A series of nanobody variants against a YwbE family protein

The starting design is a nanobody that sits across the strands and adjoining loops of its target, a YwbE family protein, using all three CDRs and part of its framework. The structures and binding outcomes described here are computed, with no measurements behind them.

Target sequence: MDGRHRKEIQPGMAVAIVLKKDQRTGRRTEGIVRDLLTKAPYHSRGIKVRLEDGQVGRVQASAEAGPETAEPAGEPGTENR

Starting nanobody: QVQLVESGGALVQPGGSLRLSCAASGFISGIYSMRWYRQAPGKEREWVAGIFISDGYTSYEDSVEGRFTISRDDARNTVYLQMNSLKPEDTAVYYCAALVLLGPGVFYDYWGQGTQVTVSS

Computed backbone of the complex, before any changes:
């Protein structure tokens, strides 16, 4: 997931975004998506979202949560229940 | 650790209604959001609806908005998906997911095992 496709991002997900003030440095801000602000299905610079705390920026590659099956964390055999 | 158990899936006729439940247990104080996804045979899993635990804010995928309603019973740590005006294309296994904060900056999605919904004449 590279943050450029609207369908891969949903409210209630954890994401990393780049705020407008951080565009030069690329500093990432992590948070939980509240709203998707980009309406198009694709944006080359990343889908713009608003986080639960009100911060706005474009999504970068997510390390976790997506529309696919989540991977188990740690103990084999018990975590995918 | 968080456990999620979905229930309520059934065979229903087109135009019918069904309510799914997702009961959460374990480390439920760490849950920030709960979401419904669905997966039809041979298709990618797709998001359906979500709810934030702190303020009850809800959101829906376009094709279900106006027909499906996500809600939460604050006392039972249970989230519901009320599905009205069901169509054959709503046939899928429905999964519940919870986003949990496990530590500083550490989020993890927990998933249930799914409940089958079949819409057929």

Residues are numbered sequentially along each chain, not by an antibody scheme. The nanobody's Ser33 and Arg35 hydrogen bond to the backbone of target Gly12. Nearby, its Leu99 and Phe107 cover target Ala14 and Ile32, and its Tyr32 leans on that same isoleucine. From CDR2, Phe52, Asp55 and Tyr57 gather around target Arg34. The framework residues Tyr37 and Trp47 meet the target's Gln10–Pro11 loop, while Tyr108 of CDR3 reaches target Glu71 and Pro72.

Trial 1 combines Arg35→Lys in CDR1 with Tyr108→Phe in CDR3, and predicted affinity decreases. Lysine keeps the hydrogen bond to target Gly12. Phenylalanine, lacking the hydroxyl, loses the bond to the backbone of target Glu71 and moves from target Pro72 to Glu68. The pose shifts, and the nanobody's Ser33 and Phe52 lose their packing against target Gly12 and Pro11, respectively. Either swap could be responsible, and neither is kept.

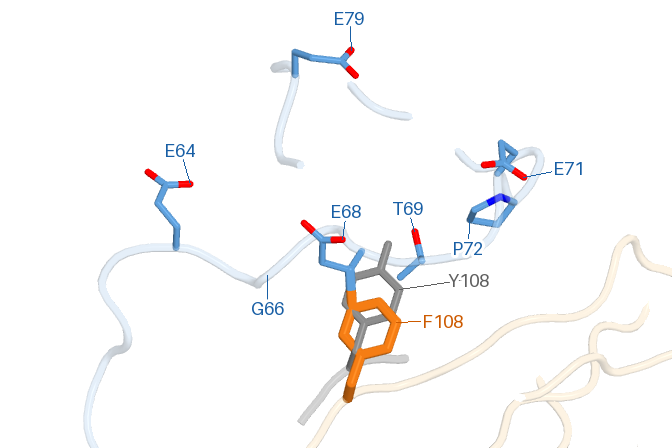
Tyr108→Phe, with the old side chain in gray, the new one in orange, and target residues including Glu68, Glu71 and Pro72 in blue. Throughout, dashed lines are the polar contacts of just the one model drawn; the description keeps to bonds found in a majority of the models.

Trial 2 pairs Arg35→Lys with Tyr57→Phe in CDR2 and scores below the starting design. Tyr57 ordinarily lies against target Arg34 and hydrogen bonds to target Asp35, a bond that a phenylalanine side chain cannot make. The variant cannot be placed reliably, so its contacts are unknown. Lys35 is common to both trials, but neither isolates its effect, and the starting design stays.

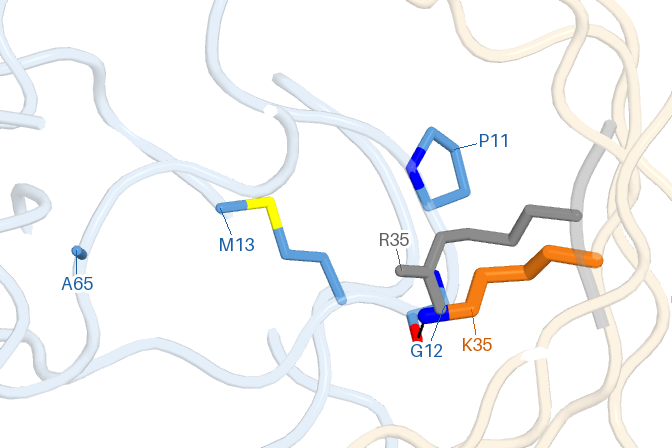
Arg35→Lys, shown with target Pro11, Gly12, Met13 and Ala65.

In trial 3, Phe52→Leu in CDR2 increases predicted affinity. The phenyl ring spreads over target Pro11, Gly12, Ile32, Arg34 and Glu52, whereas leucine touches only the last two. The nanobody resettles, bringing its framework Arg45 and Tyr95 against target Pro76 and its Trp111 against target Glu75. The smaller side chain may allow a better overall seating even though it covers less surface itself. This becomes the best design so far.

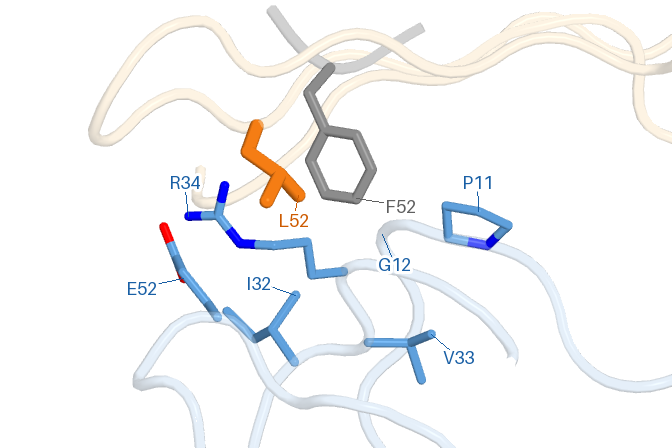
Phe52→Leu among target Pro11, Gly12, Ile32, Arg34 and Glu52.

Trial 4 adds Asp109→Thr in CDR3, which is strongly disfavored by the calculation. The aspartate has no consistent partner on the target, and the threonine variant has no dependable binding geometry, so the contacts do not explain the loss. The swap is set aside.

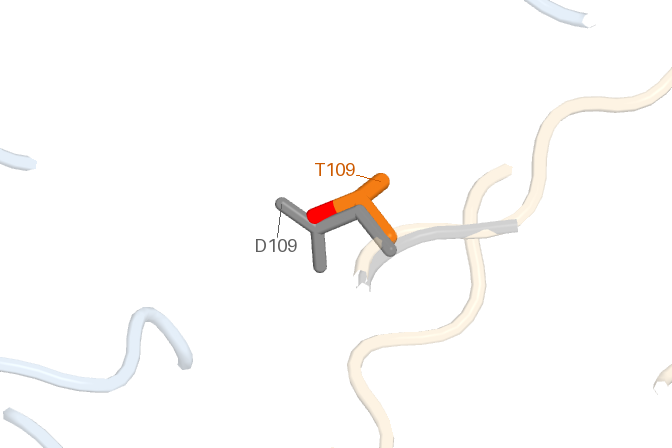
Asp109→Thr, with the variant laid onto the earlier design's pose and no target residue close enough to be drawn.

With Asp55→Thr in CDR2, trial 5 gives lower predicted affinity than the best design so far. Asp55 forms a salt bridge with target Arg34 but also sits near the negative charge of target Glu52. Threonine rests against that glutamate and gives up the bridge, while a shift in pose takes the nanobody's Arg45 and Trp111 off target Pro76 and Glu75. The salt bridge seems to be worth more than relief from the repulsion, and Asp55 stays.

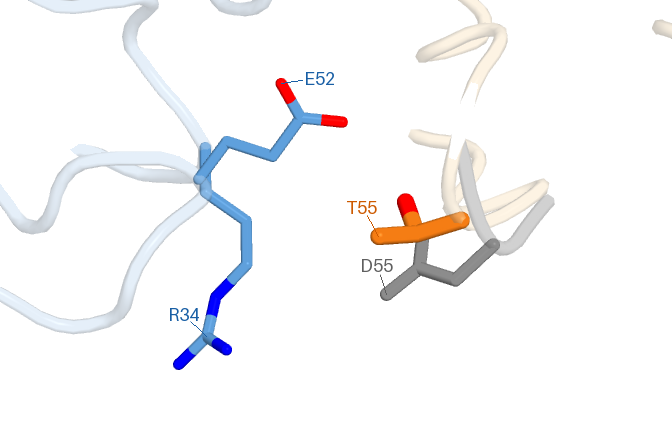
Asp55→Thr beside target Arg34 and Glu52.

Trial 6 makes Ser33→His in CDR1, and predicted affinity decreases sharply. Serine tucks against target Gly12 and hydrogen bonds to its backbone, whereas the histidine variant finds no convincing placement. Glycine has no side chain and lets a partner come very close, so an imidazole ring may be too large for this spot. Serine is retained.

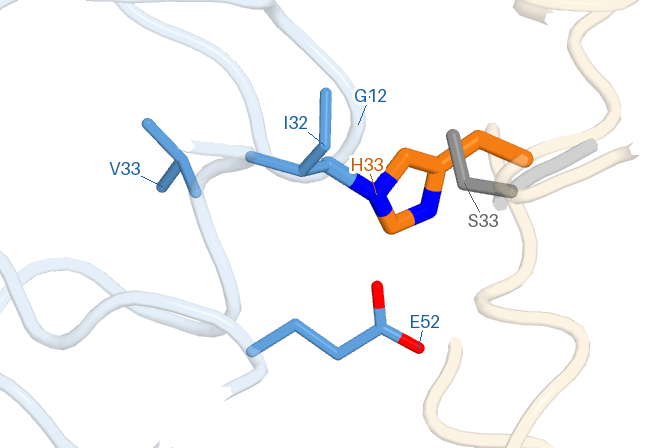
Ser33→His, shown with target Gly12, Ile32, Val33 and Glu52.

Trial 7, Tyr32→Lys in CDR1, is favored by the calculation. Both side chains lie against target Ile32, which lysine can do with its methylene groups. As the pose adjusts, the nanobody's Asp55 is no longer close to target Glu52, although its Arg35 loses the hydrogen bond to target Gly12 and its Arg45 leaves target Pro76. Reduced repulsion may contribute, but the local contact offers no clear explanation. Lys32 joins Leu52 in the best design so far.

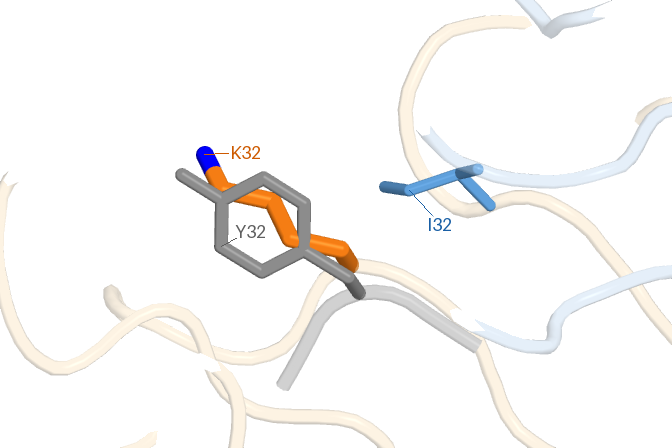
The nanobody's Tyr32→Lys beside target Ile32.

Arg35→Tyr in CDR1, the swap in trial 8, scores far below that design. Even without its hydrogen bond, arginine still rests on target Gly12, and with tyrosine the complex cannot be modelled with confidence. A rigid ring probably fits this stretch of backbone less readily than a flexible chain, and the lost charge may also matter. Arg35 remains.

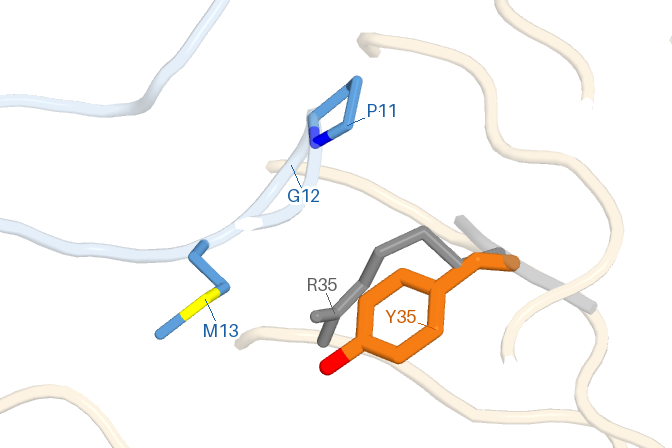
Arg35→Tyr, shown with target Pro11, Gly12 and Met13.

Trial 9 brings together Ser54→Gly in CDR2 and Leu99→His in CDR3, and predicted affinity is much lower. In the best design so far, Ser54 hydrogen bonds to target Glu52, and Leu99 covers target Ala14 and Ile32. The pair removes that hydroxyl and offers a polar ring to a nonpolar patch. No reliable structure emerges, and this trial cannot separate the two effects. Both swaps are dropped.

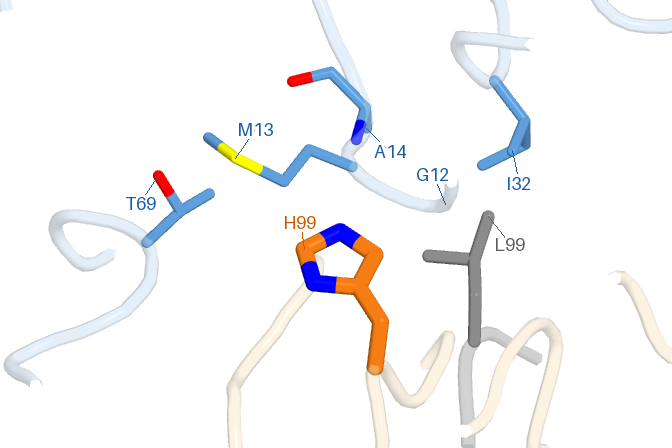
Leu99→His, shown with target Gly12, Met13, Ala14, Ile32 and Thr69.

Trial 10 combines Phe107→Tyr and Asp109→Thr in CDR3, and predicted affinity is higher. Tyr107 preserves the ring's contacts with target Ala14 and Ile32, adds target Glu64, and makes a main-chain hydrogen bond with the backbone of target Ala65. Thr109 hydrogen bonds to target Glu64, where aspartate had no steady contact. In the shifted pose, the nanobody's Arg35, Leu99 and Tyr108 also gain target Met13, Glu64 and Ala65, respectively.

A neutral hydroxyl suits a glutamate better than another carboxylate would, yet the same threonine is strongly disfavored in trial 4. Its effect appears to depend on context, perhaps on Tyr107, Lys32 or both. The gain belongs to the pair, and both swaps are carried forward.

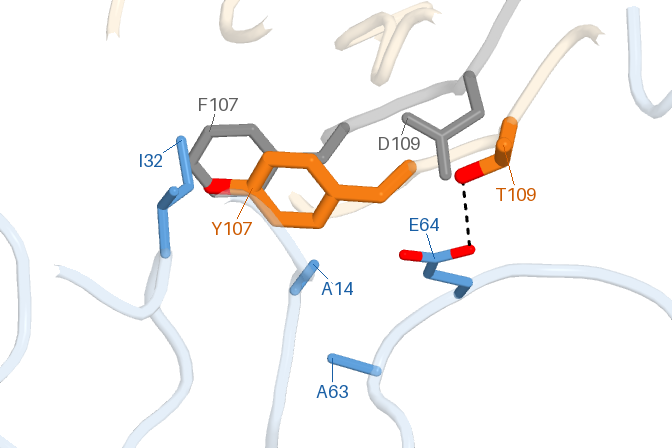
Phe107→Tyr and Asp109→Thr, shown with target Ala14, Ile32, Ala63 and Glu64.

In trial 11, Leu99→Asn in CDR3 is predicted to be deleterious. Leucine now touches target Ala14, Ile32 and Glu64. Asparagine hydrogen bonds to the glutamate but leaves the nonpolar residues, and the nanobody's Leu52 loses touch with target Glu52. The new bond apparently does not repay the lost hydrophobic packing, so Leu99 is kept.

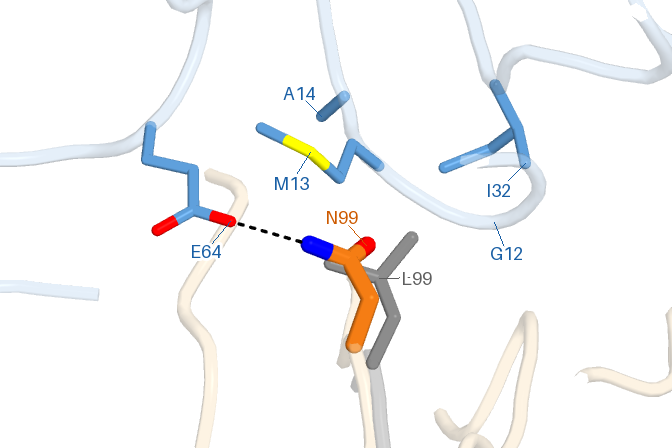
Leu99→Asn among target residues including Ala14, Ile32 and Glu64.

Trial 12 takes Ser54→Gly alone, and predicted affinity is essentially unchanged. The hydrogen bond to target Glu52 gives way to a glancing contact, suggesting that it contributes little, as is common where water can substitute. This points toward His99 as the main liability in trial 9, although the background has since changed. The best design so far keeps its serine.

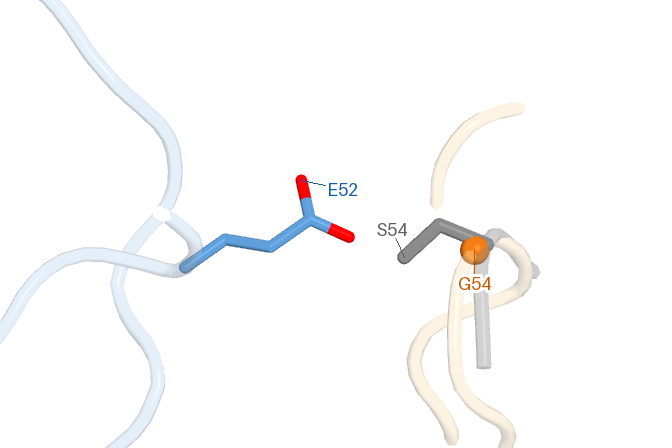
Ser54→Gly beside target Glu52.

Trial 13 returns to CDR2 with Leu52→Trp, and predicted affinity decreases greatly. Leucine fits against target Arg34 and Glu52, while the tryptophan variant has no trustworthy placement. Together with the preference for leucine over phenylalanine, this suggests limited room for aromatic bulk. The swap is discarded.

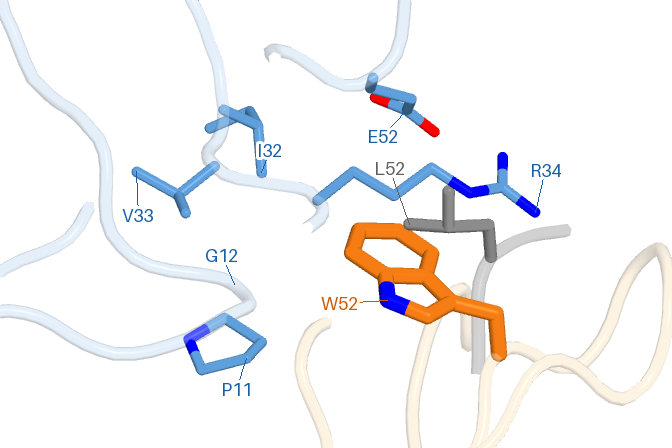
Leu52→Trp, shown with target Pro11, Gly12, Ile32, Arg34 and Glu52.

Leu52→Ile, in trial 14, scores below the best design so far. Both isomers touch target Arg34 and Glu52, so the contacts do not account for the difference. Branching next to the backbone may be less comfortable here, and leucine stays.

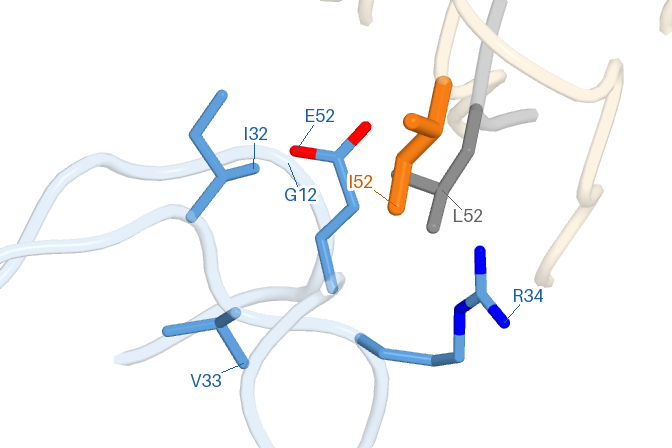
Leu52→Ile among target residues including Ile32, Arg34 and Glu52.

Trial 15 makes Leu99→Val in CDR3, which the calculation disfavors. The shorter side chain keeps target Glu64 but no longer reaches target Ala14 or Ile32. The pose shifts, giving the nanobody's Arg35 a salt bridge with target Glu64, while its Tyr107 loses that glutamate and its Leu52 loses target Glu52. As with asparagine, a new polar interaction seems insufficient to offset the lost packing, and Leu99 is retained.

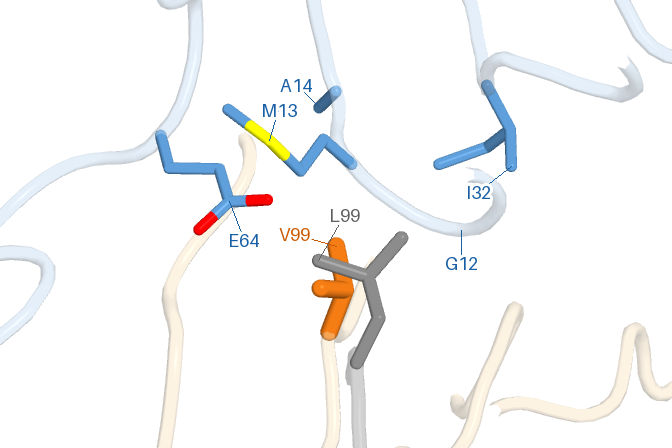
Leu99→Val, shown with target Gly12, Met13, Ala14, Ile32 and Glu64.

In trial 16, Ser33→Asp in CDR1 is predicted to be strongly deleterious and is not kept. Aspartate still sits against target Gly12, but serine's hydrogen bond to the backbone is gone. A carboxylate cannot donate a hydrogen bond and is costly to remove from water. With histidine also disfavored, the likely preference is for a small, neutral hydrogen-bonding group.

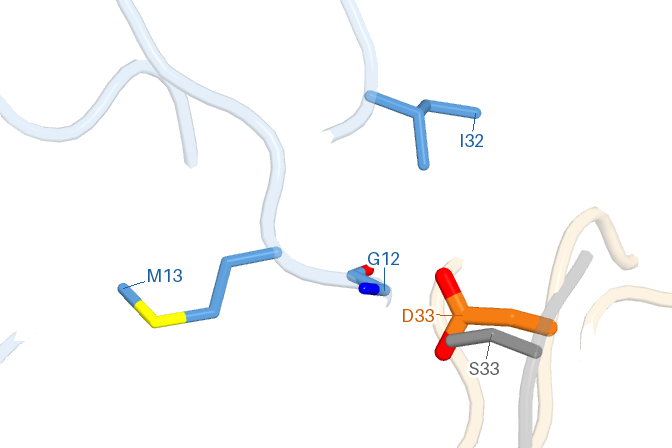
Ser33→Asp, shown with target Gly12, Met13 and Ile32.

The best design overall is that of trial 10, carrying Tyr32→Lys, Phe52→Leu, Phe107→Tyr and Asp109→Thr. Its predicted affinity is far higher than the starting design's, and its interface is modelled with confidence.

Final nanobody: QVQLVESGGALVQPGGSLRLSCAASGFISGIKSMRWYRQAPGKEREWVAGILISDGYTSYEDSVEGRFTISRDDARNTVYLQMNSLKPEDTAVYYCAALVLLGPGVYYTYWGQGTQVTVSS

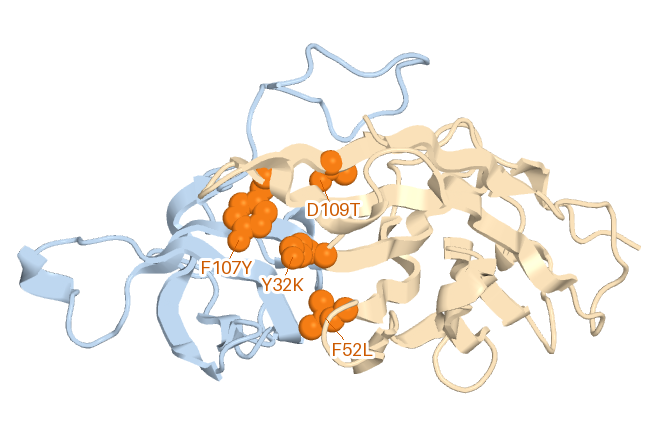
The whole final complex, with the target in pale blue, the nanobody in pale orange, and the side chains that differ from the start as orange spheres.

The predictions favor a binder that covers target Ala14 and Ile32 with nonpolar surface, using leucine at position 99 and an aromatic ring at 107, with lysine preferred to tyrosine at binder position 32. Tyr107 and Thr109 are favored together, extending the interface to target Glu64 and Ala65. Against target Gly12, the preferred binder residues are a small, hydrogen-bonding Ser33 and a flexible Arg35. At target Arg34, they are a medium-sized Leu52 and a salt-bridging Asp55, with Tyr57 alongside. The framework's Tyr37 and Trp47 hold the target's Gln10–Pro11 loop in the model, though no trial tests them.

The calculations disfavor bulky rings at binder positions 33, 35 and 52, a negative charge at 33, isoleucine at 52, a shorter or polar side chain at 99, and giving up the salt bridge at 55. The hydrogen bond from binder Ser54 appears dispensable. On this surface, an added polar contact is not predicted to help when it costs the packing on target Ala14 and Ile32.